Designing an antibody against Ruminococcus Immunity protein 8

A tryptophan in a loop of Immunity protein 8, from Ruminococcus, meets both chains of the starting antibody Fv. All structures and binding effects here are estimates from modeling, and none has been tested experimentally.

Target sequence: MDVILPFSFEEIDLGSGRLMFYMNSCDEDSSLLAHIEYPDNFDIMVEHHDEKIFTATLYWGIMDHCPPVAVFRAGDIALLKKALSECIKRAEREVEEKRFSYYGKLWDTDYIEVK

Starting antibody: VH: EVQLVESGGGLIQPGGSLRLSCAASGLTVSEDPMSWVRQAPGKGLEWVSVITPKGNTYYADSVKGRFTISRDNSKNTLYLQMNSLRAEDTAVYYCARLTETDVSWGQGTLVTVSS VL: DIQMTQSPSSLSASVGDRVTITCQASQDILTVLNWYQQKPGKAPKLLIYDATSLHTGVPSRFSGSGSGTDFTFTISSLQPEDIATYYCQQLLSPLQTFGQGTRLEIK

The predicted pose of the binder on its target:
């Protein structure tokens, strides 16, 4: 059964982000819903995991070699827009703070359950 | 002033165990990534392990499963537990603290693994 | 894992010479690379962080350049006290790696 998102990615204020890939609906097999590119090697990946589980994940650097910076989990599709908005705020903060040379603190992942 | 002082090195037979210590002053061991780096006699530097501020640990393949990095925040001390030692583990072992603009090193402690 | 290949393995030069050492990463590491100097019997000393930034107190004759996979370390005018072994290190990944080192000697 297809899952229709309660928002369109085109309507989201991305700040300095650029929307590289998105889909506004998915089926049970879809996992990547959007990819948003940020300055200074930051990226947000929006993903569908289970029927009701969604994440917005902030990465820095090269995703194959760097752990995620933060994972915002939505246990309900109705919370996904909020999780994405919080993830975008975090991305803009990291870009503004210019912590690129202190990658060691970005080696730890913050896990946030969005309520 | 930052100071890192390693201790616990010595002569040990193959298959033996040692625990290295790195006593820190002028910094807090839990606030920045802390690494162990070794150097075999006449050879180059080899990264061994790192512990992140949140306590995530990473190991070089050559020591994985045999060495354990840890810390005791109340003593402001970093540790390396080395088990199943081999001749190729013979080296000077340095501890290091990584920040955005600095890497601070101790003076090293010698581990010799020989019959 | 990310491998670092450093060239040359050893180098002999005269006081006043321009010295160049290179480091090549097996894959893109952005600018996340440090350069170290190590003298015999001593701990390494950080010279350059983030590929190009001079660490506090390091003489301006030392410089670094590059990004991605190819990095260069330069001493603009070699001094007698620069006899040492030099290492690059990537820190993009928590699985850090060093180059093999370059031993620098004065003719």
């Amino acid at each position: 059964m297809d899952v229709i998102l309660p928002f369109s990615f085109e309507e989201i204020d991305l700040g300095s982000g650029r929307l590289m890939f998105y889909m506004n609906s998915c089926d049970e097999d879809s996992s990547l819903l959007a990819h948003i590119e940020y300055p200074d090697n930051f990226d947000i990946m929006v993903e569908h995991h289970d029927e009701k589980i969604f994440t917005a994940t902030l990465y820095w650097g090269i995703m194959d070699h760097c752990p995620p910076v933060a994972v915002f989990r939505a246990g309900d599709i109705a919370l996904l827009k909020k999780a994405l908005s919080e993830c975008i705020k975090r991305a803009e903060r990291e870009v503004e703070e210019k912590r690129f040379s202190y990658y060691g603190k970005l080696w730890d992942t913050d896990y946030i359950e969005v309520k | 002033e930052v100071q890192l002082v390693e201790s616990g090195g010595g002569l040990i037979q193959p298959g033996g165990s040692l625990r290295l210590s790195c006593a820190a002053s002028g910094l807090t061991v839990s606030e920045d990534p802390m690494s162990w780096v070794r150097q075999a006699p006449g050879k180059g530097l080899e990264w061994v392990s790192v512990i992140t501020p949140k306590g995530n640990t990473y190991y070089a393949d050559s020591v994985k499963g045999r060495f354990t990095i840890s810390r005791d925040n109340s003593k402001n001390t970093l540790y390396l537990q080395m088990n199943s030692l081999r001749a190729e583990d013979t080296a000077v072992y340095y501890c290091a603290r990584l920040t955005e603009t600095d890497v601070s090193w101790g003076q090293g402690t010698l581990v010799t693994v020989s019959s | 894992d990310i491998q670092m290949t450093q060239s040359p393995s050893s180098l002999s030069a005269s006081v006043g010479d321009r010295v160049t050492i290179t480091c090549q990463a097996s894959q893109d590491i952005l600018t996340v690379l440090n350069w170290y100097q190590q003298k015999p019997g001593k701990a390494p000393k950080l010279l350059i962080y983030d590929a190009t930034s001079l660490h506090t107190g390091v003489p301006s004759r030392f410089s670094g350049s590059g990004s991605g996979t190819d990095f260069t370390f330069t001493i603009s005018s070699l001094q007698p006290e620069d006899i040492a072994t030099y290492y690059c290190q990537q820190l993009l990944s928590p699985l850090q790696t060093f180059g093999q080192g370059t031993r620098l000697e004065i003719k």

Numbering runs sequentially along each chain. Antibody residues carry VH or VL, and all others belong to the target. That tryptophan, Trp107, lies against VH Pro33, VH Leu98 and VL CDR3. VH CDR2 faces Asp108 and Asp110, while VL also reaches Trp60, His65 and Tyr103. Each round alters the baseline, the best design so far, which stays in place unless a variant beats it.

Should we worry about VH Thr99Tyr and Glu100Met with VL Gln27Thr and Pro94Asp? Yes, binding is predicted to worsen. Both new VH CDR3 side chains reach Tyr103, but VL Thr27 lacks the glutamine's hydrogen bond to His65, and VL Asp94 gives up Pro67. VH Leu98 also leaves Trp107, and VL Leu91 leaves Tyr103. These losses may outweigh the gains.

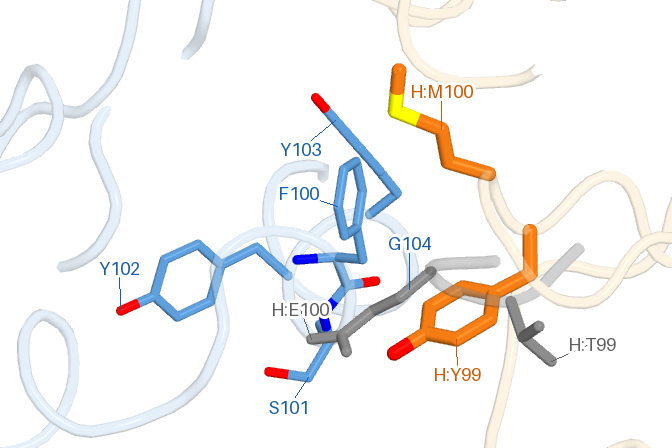
VH Glu100Met and Thr99Tyr near target Ser101, Tyr102 and Tyr103, with old side chains in gray overlaid on the new pose, new ones in orange and target residues in blue. In every panel, a dashed line is a polar contact in that particular model; some don't hold up in repeat predictions, and the text doesn't count them.

Are VH Lys54Gln and Leu98Phe tolerated without loss of affinity? No, predicted affinity falls. The glutamine turns a salt bridge with Asp110 into a hydrogen bond, the phenylalanine trades Trp107 for Tyr103, and VL Pro94 slips off Pro67. Neither substitution can be blamed individually.

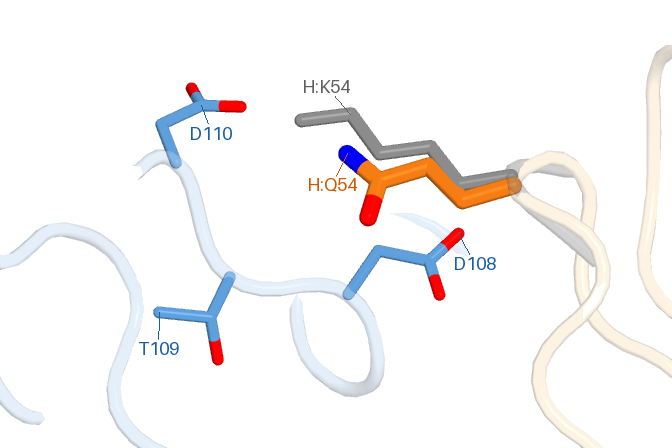
VH Lys54Gln beside target Asp108 and Asp110.

Do VH Glu100Asp and VL Val32Thr help, hurt or make no difference? In the model, they hurt. The aspartate settles against Ser101, which the glutamate only grazed. VL Thr32 keeps Tyr103 but loses Trp60, perhaps because a polar side chain suits that aromatic surface less than valine does.

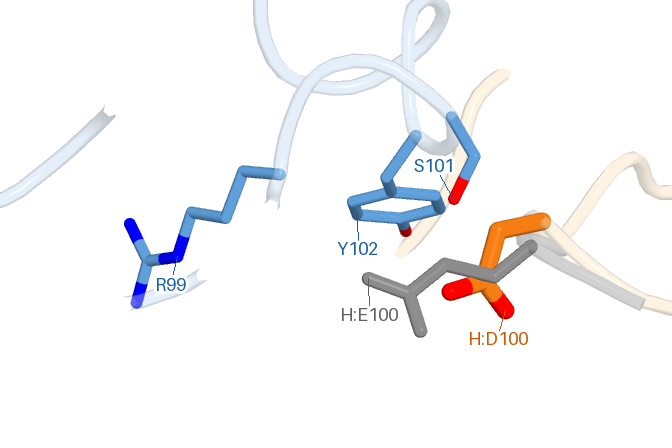
VH Glu100Asp near target Ser101 and Tyr102.

Do VH Leu98Met and VL Ser93His leave affinity intact? No, computed affinity drops. Like their predecessors, the methionine touches Trp107 and the histidine touches His65. VH Tyr58 and VL Leu91 even gain hydrogen bonds to Trp107, so the contacts do not explain the decline.

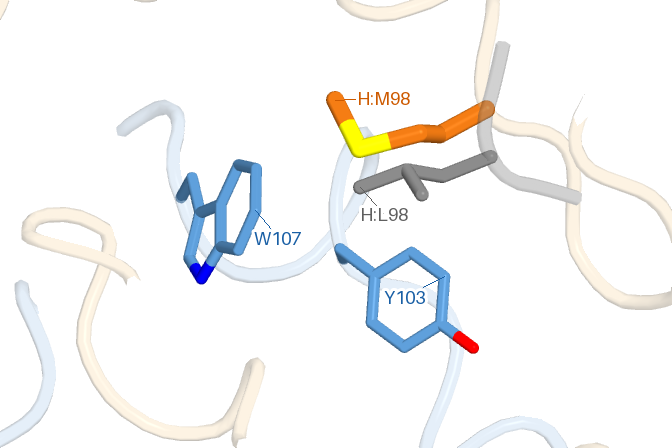
VH Leu98Met with target Tyr103 and Trp107.

Is a variant with VH Lys54Glu and Thr99Ser plus VL Leu91Thr and Leu92Met a stronger binder? No, it is expected to bind about as well. VH Glu54 puts negative charge near Asp108 and Asp110 but keeps the backbone hydrogen bond to Asp108. VH Ser99 only brushes Tyr103, and VL Thr91 largely withdraws from the aromatic rings. VL Met92 trades Ile62 and Cys66 for Gly61 and a backbone hydrogen bond to Trp107, which may compensate.

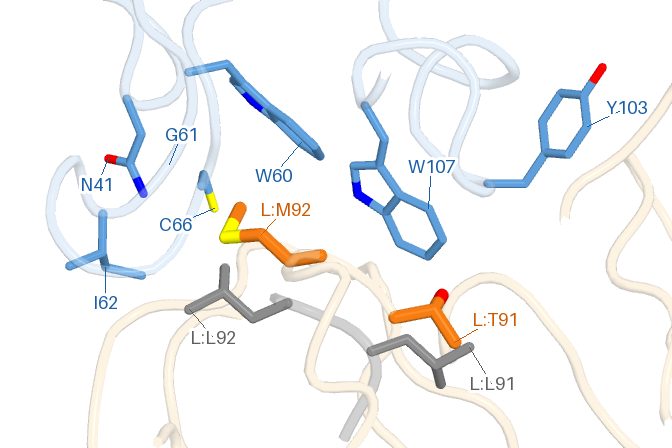
VL Leu92Met and Leu91Thr among target Trp60, Gly61, Tyr103 and Trp107.

Are VH Lys54Leu and Thr99Asp cause for concern? No, predicted binding is about the same. The leucine gives up the Asp110 salt bridge but still holds Asp108, while the aspartate skims Tyr103 and Lys105. Again, the salt bridge looks dispensable.

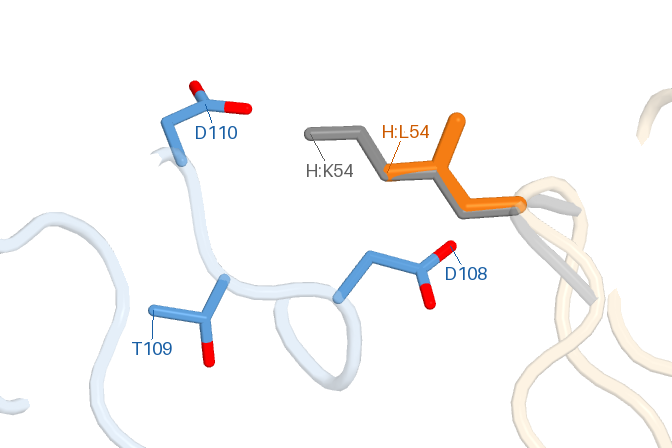
VH Lys54Leu beside target Asp108 and Asp110.

Can the antibody take VL Leu30Ile, Val32Ala, Ser93Arg and Pro94Val without losing affinity? No, modeled affinity falls sharply. VL Ile30 loses Asn41, and the small VL Ala32 leaves Trp60 and Tyr103 for Tyr102. VL Val94 keeps the proline's partners, and VL Arg93 forms a salt bridge with Asp64. However, the pose shifts and VL Ile2, Gln27 and position 93 all let go of His65, a plausible cost.

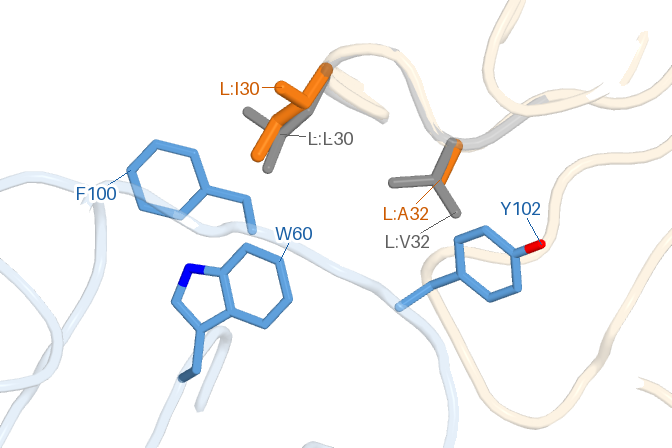
VL Leu30Ile and Val32Ala near target Trp60 and Tyr102, with the old antibody overlaid on the new pose.

How do VL Asp50Tyr and Pro94Val rate: helpful, harmful or neutral? Very harmful, by prediction. Where the aspartate had no stable partner, the tyrosine lies against Tyr102 and Tyr103 and hydrogen-bonds to the Tyr102 backbone. The valine keeps Trp107 but loses Pro67. Proline's rigid ring may help shape VL CDR3, though its replacement is not tested alone.

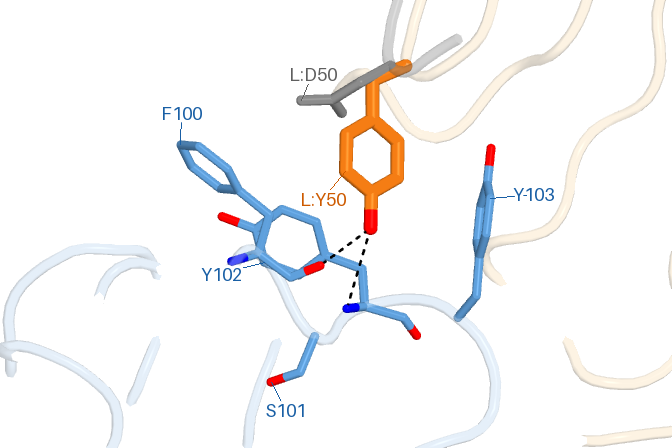
VL Asp50Tyr near target Tyr102 and Tyr103.

Is affinity unchanged by VH Thr99Tyr with VL Leu91Met? No, predicted affinity increases, and this variant becomes the baseline. The tyrosine only grazes Tyr103, and the methionine keeps Tyr103 while releasing Trp107. Nearby, VH Glu100 gains a backbone-to-backbone hydrogen bond with Tyr103, and VL Asn34 now touches that residue. The benefit may come from a better fit around Tyr103.

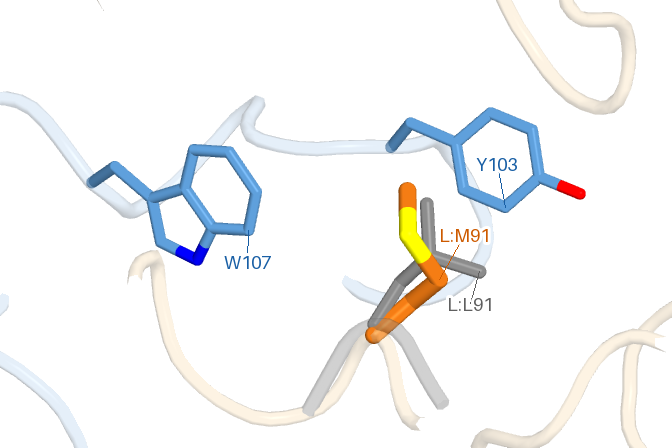
VL Leu91Met with target Tyr103 and Trp107.

Do VH Thr52Asp and Thr101Pro make a stronger binder? No, it is predicted to be far weaker, and the model cannot place it reliably. VH Thr52 had hydrogen-bonded to Asp108, which an aspartate could repel. VH Thr101 had touched Tyr102 and made a backbone hydrogen bond to Tyr103, an arrangement proline could distort.

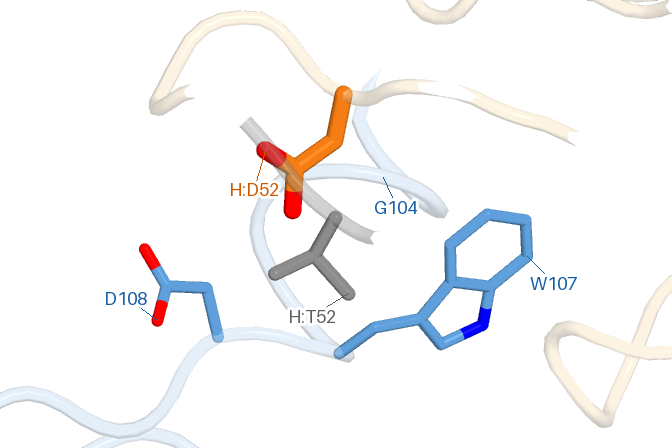
VH Thr52Asp with target Trp107 and Asp108.

Should VH Lys54Arg and Tyr99Val with VL Asp28Glu and Pro94Leu worry us? Yes, computed binding is much worse. Each new residue keeps its predecessor's contacts, and the arginine adds a hydrogen bond to the Thr109 backbone. The damage may be indirect: VH Leu98 loses Trp107, and VH Glu100 loses Tyr102 and its backbone bond with Tyr103.

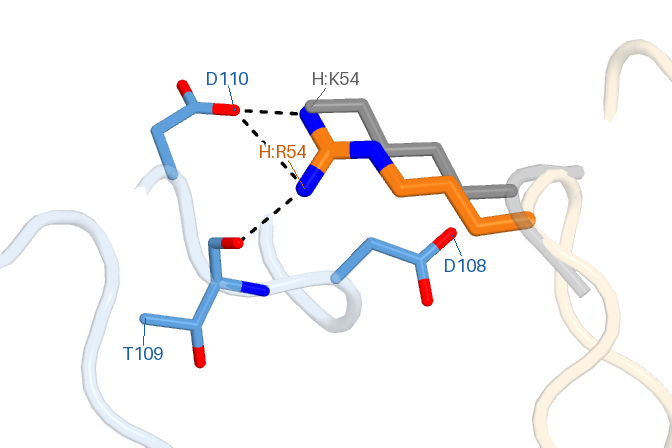
VH Lys54Arg beside target Asp108, Thr109 and Asp110.

Are VH Pro33Tyr and VL Gln27Leu tolerated? No, a large loss of affinity is predicted. The tyrosine keeps Gly104 and Trp107 and adds Leu106, including a hydrogen bond to its backbone. But leucine cannot reproduce the glutamine's hydrogen bond to His65, and VH Glu100 and VL Asn34 lose their recent gains at Tyr103. The added bulk may unseat that target loop.

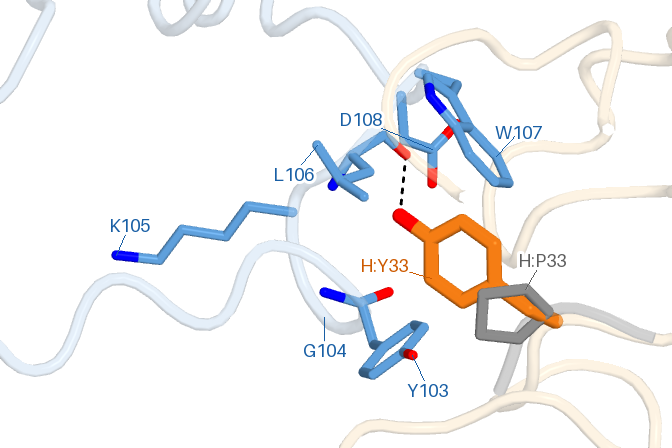
VH Pro33Tyr near target Gly104, Leu106 and Trp107.

Are VH Tyr58Ile and VL Pro94Leu a help, a harm or neither? A serious harm, the model suggests. The isoleucine rests on Pro67, which the tyrosine only skimmed, while the leucine loses Pro67 and keeps Trp107. The pose moves, separating VH Pro33 from Gly104, VH Leu98 from Trp107 and VH Glu100 from Tyr102. New hydrogen bonds from VH CDR2 apparently cannot make up for this.

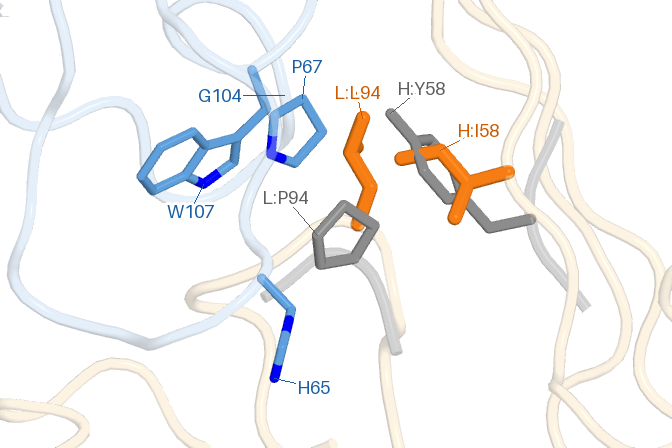
VL Pro94Leu and VH Tyr58Ile near target Pro67 and Trp107.

Do VH Thr52Asn and VL Ser93Thr preserve affinity? No, expected affinity drops steeply. VL Thr93 still touches His65, but VH Asn52 misses the threonine's hydrogen bond to Asp108, and VH Pro33 and Leu98 both lose Trp107. Being polar is probably not enough at VH 52, where hydrogen-bond geometry also seems to matter.

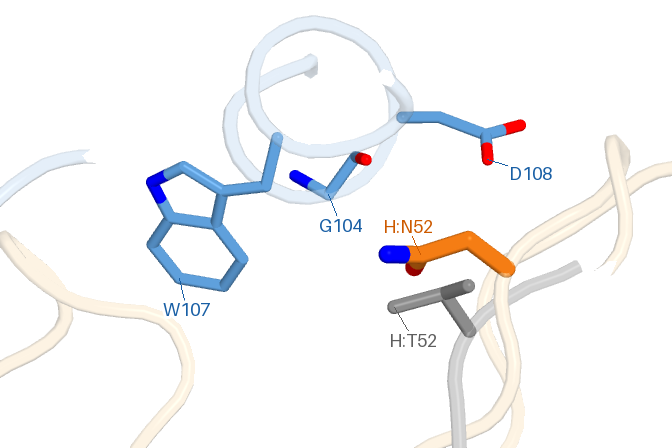
VH Thr52Asn with target Trp107 and Asp108.

Is binding stronger with VH Leu98His plus VL Leu30Gly, Thr31Asn and Met91Val? No, the prediction is far weaker binding. The histidine keeps Tyr103 but loses Trp107. The glycine, lacking a side chain, gives up Ile62 and most of its contact with Asn41. The asparagine merely brushes Phe100 and Ser101, and the valine stays on Tyr103. Lost hydrophobic packing is a likely cause.

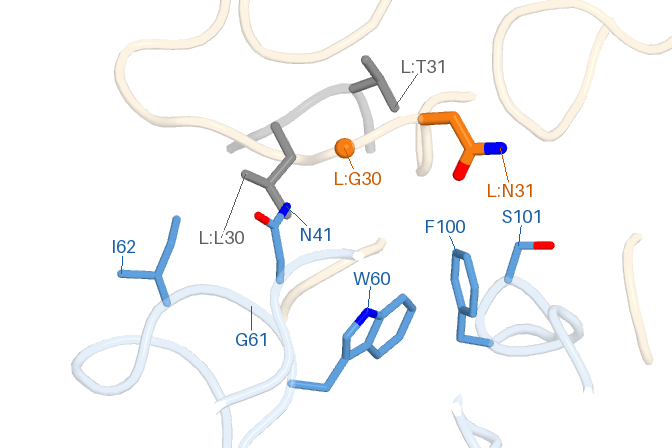
VL Leu30Gly and Thr31Asn near target Asn41, Ile62, Phe100 and Ser101.

Need we worry about VH Tyr58Leu and Leu98Phe? No, modeled binding holds about level. VH Leu58 drops the tyrosine's faint contacts with Pro67 and Trp107. The phenylalanine keeps Tyr103 and loses Trp107, but VL Met91 now reaches that tryptophan. This may be why it fares better than in the earlier round with VH Leu98Phe.

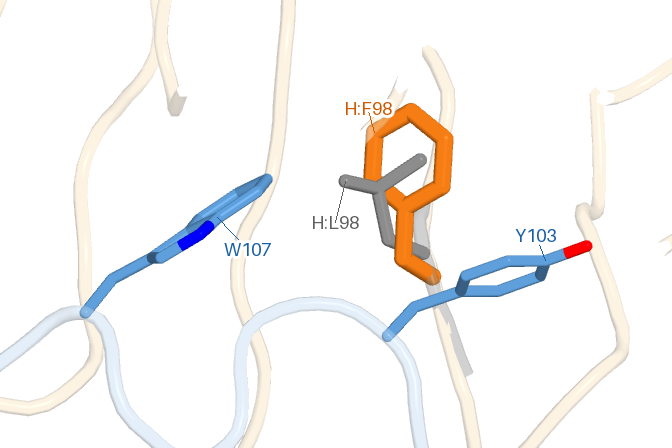
VH Leu98Phe with target Tyr103 and Trp107.

Are VH Lys54Tyr and Tyr58Leu with VL Asn34Val and Tyr49Phe tolerated without loss of affinity? Yes, predicted affinity even improves, and all four enter the baseline. VH Tyr54 still holds Asp108 and replaces the Asp110 salt bridge with packing and a hydrogen bond. VH Leu58 again has no lasting contact. VL Val34 gives up a hydrogen bond to Tyr103 but stays against it, and framework VL Phe49 goes from grazing Tyr103 to resting on it. A more hydrophobic surround may suit that ring, though the credit cannot be divided.

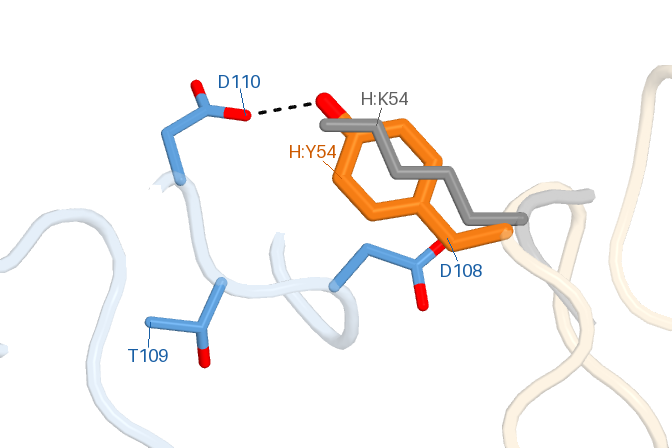
VH Lys54Tyr beside target Asp108 and Asp110.

This is the best design, with a confidently modeled interface and far better predicted binding than the start. It carries VH Lys54Tyr, Tyr58Leu and Thr99Tyr, and VL Asn34Val, Tyr49Phe and Leu91Met.

Final antibody: VH: EVQLVESGGGLIQPGGSLRLSCAASGLTVSEDPMSWVRQAPGKGLEWVSVITPYGNTLYADSVKGRFTISRDNSKNTLYLQMNSLRAEDTAVYYCARLYETDVSWGQGTLVTVSS VL: DIQMTQSPSSLSASVGDRVTITCQASQDILTVLVWYQQKPGKAPKLLIFDATSLHTGVPSRFSGSGSGTDFTFTISSLQPEDIATYYCQQMLSPLQTFGQGTRLEIK

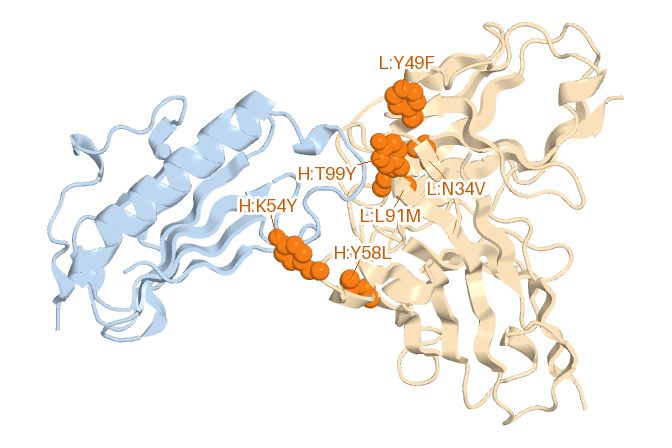
The final complex, with the target in pale blue, the antibody in pale orange and side chains that differ from the start as orange spheres.

What does this target want? Since substitutions came in groups, the lessons are inferences. The predictions favor hydrophobic side chains around Tyr103, from VL Val32, Val34, Phe49 and Met91 and VH Leu98, with a backbone hydrogen bond from VH Glu100. Trp107 suits compact nonpolar neighbors, namely VH Pro33, VH Leu98 and VL Pro94, while VL Leu30 and Leu92 cover Trp60. Hydrogen bonds are favored from VH Thr52 and Asn56 to Asp108, and from VL Gln27 to His65. VH 54 needs no positive charge despite its acidic neighbors, and tyrosine serves well there.

The predictions discourage replacing VL Pro94, Gln27 or Ser93, or VH Thr52, since every variant that did so fared worse. They also warn against bulk at VH 33, a smaller or polar residue at VL 32, and new contacts that come at the expense of the fit around Tyr103 and Trp107.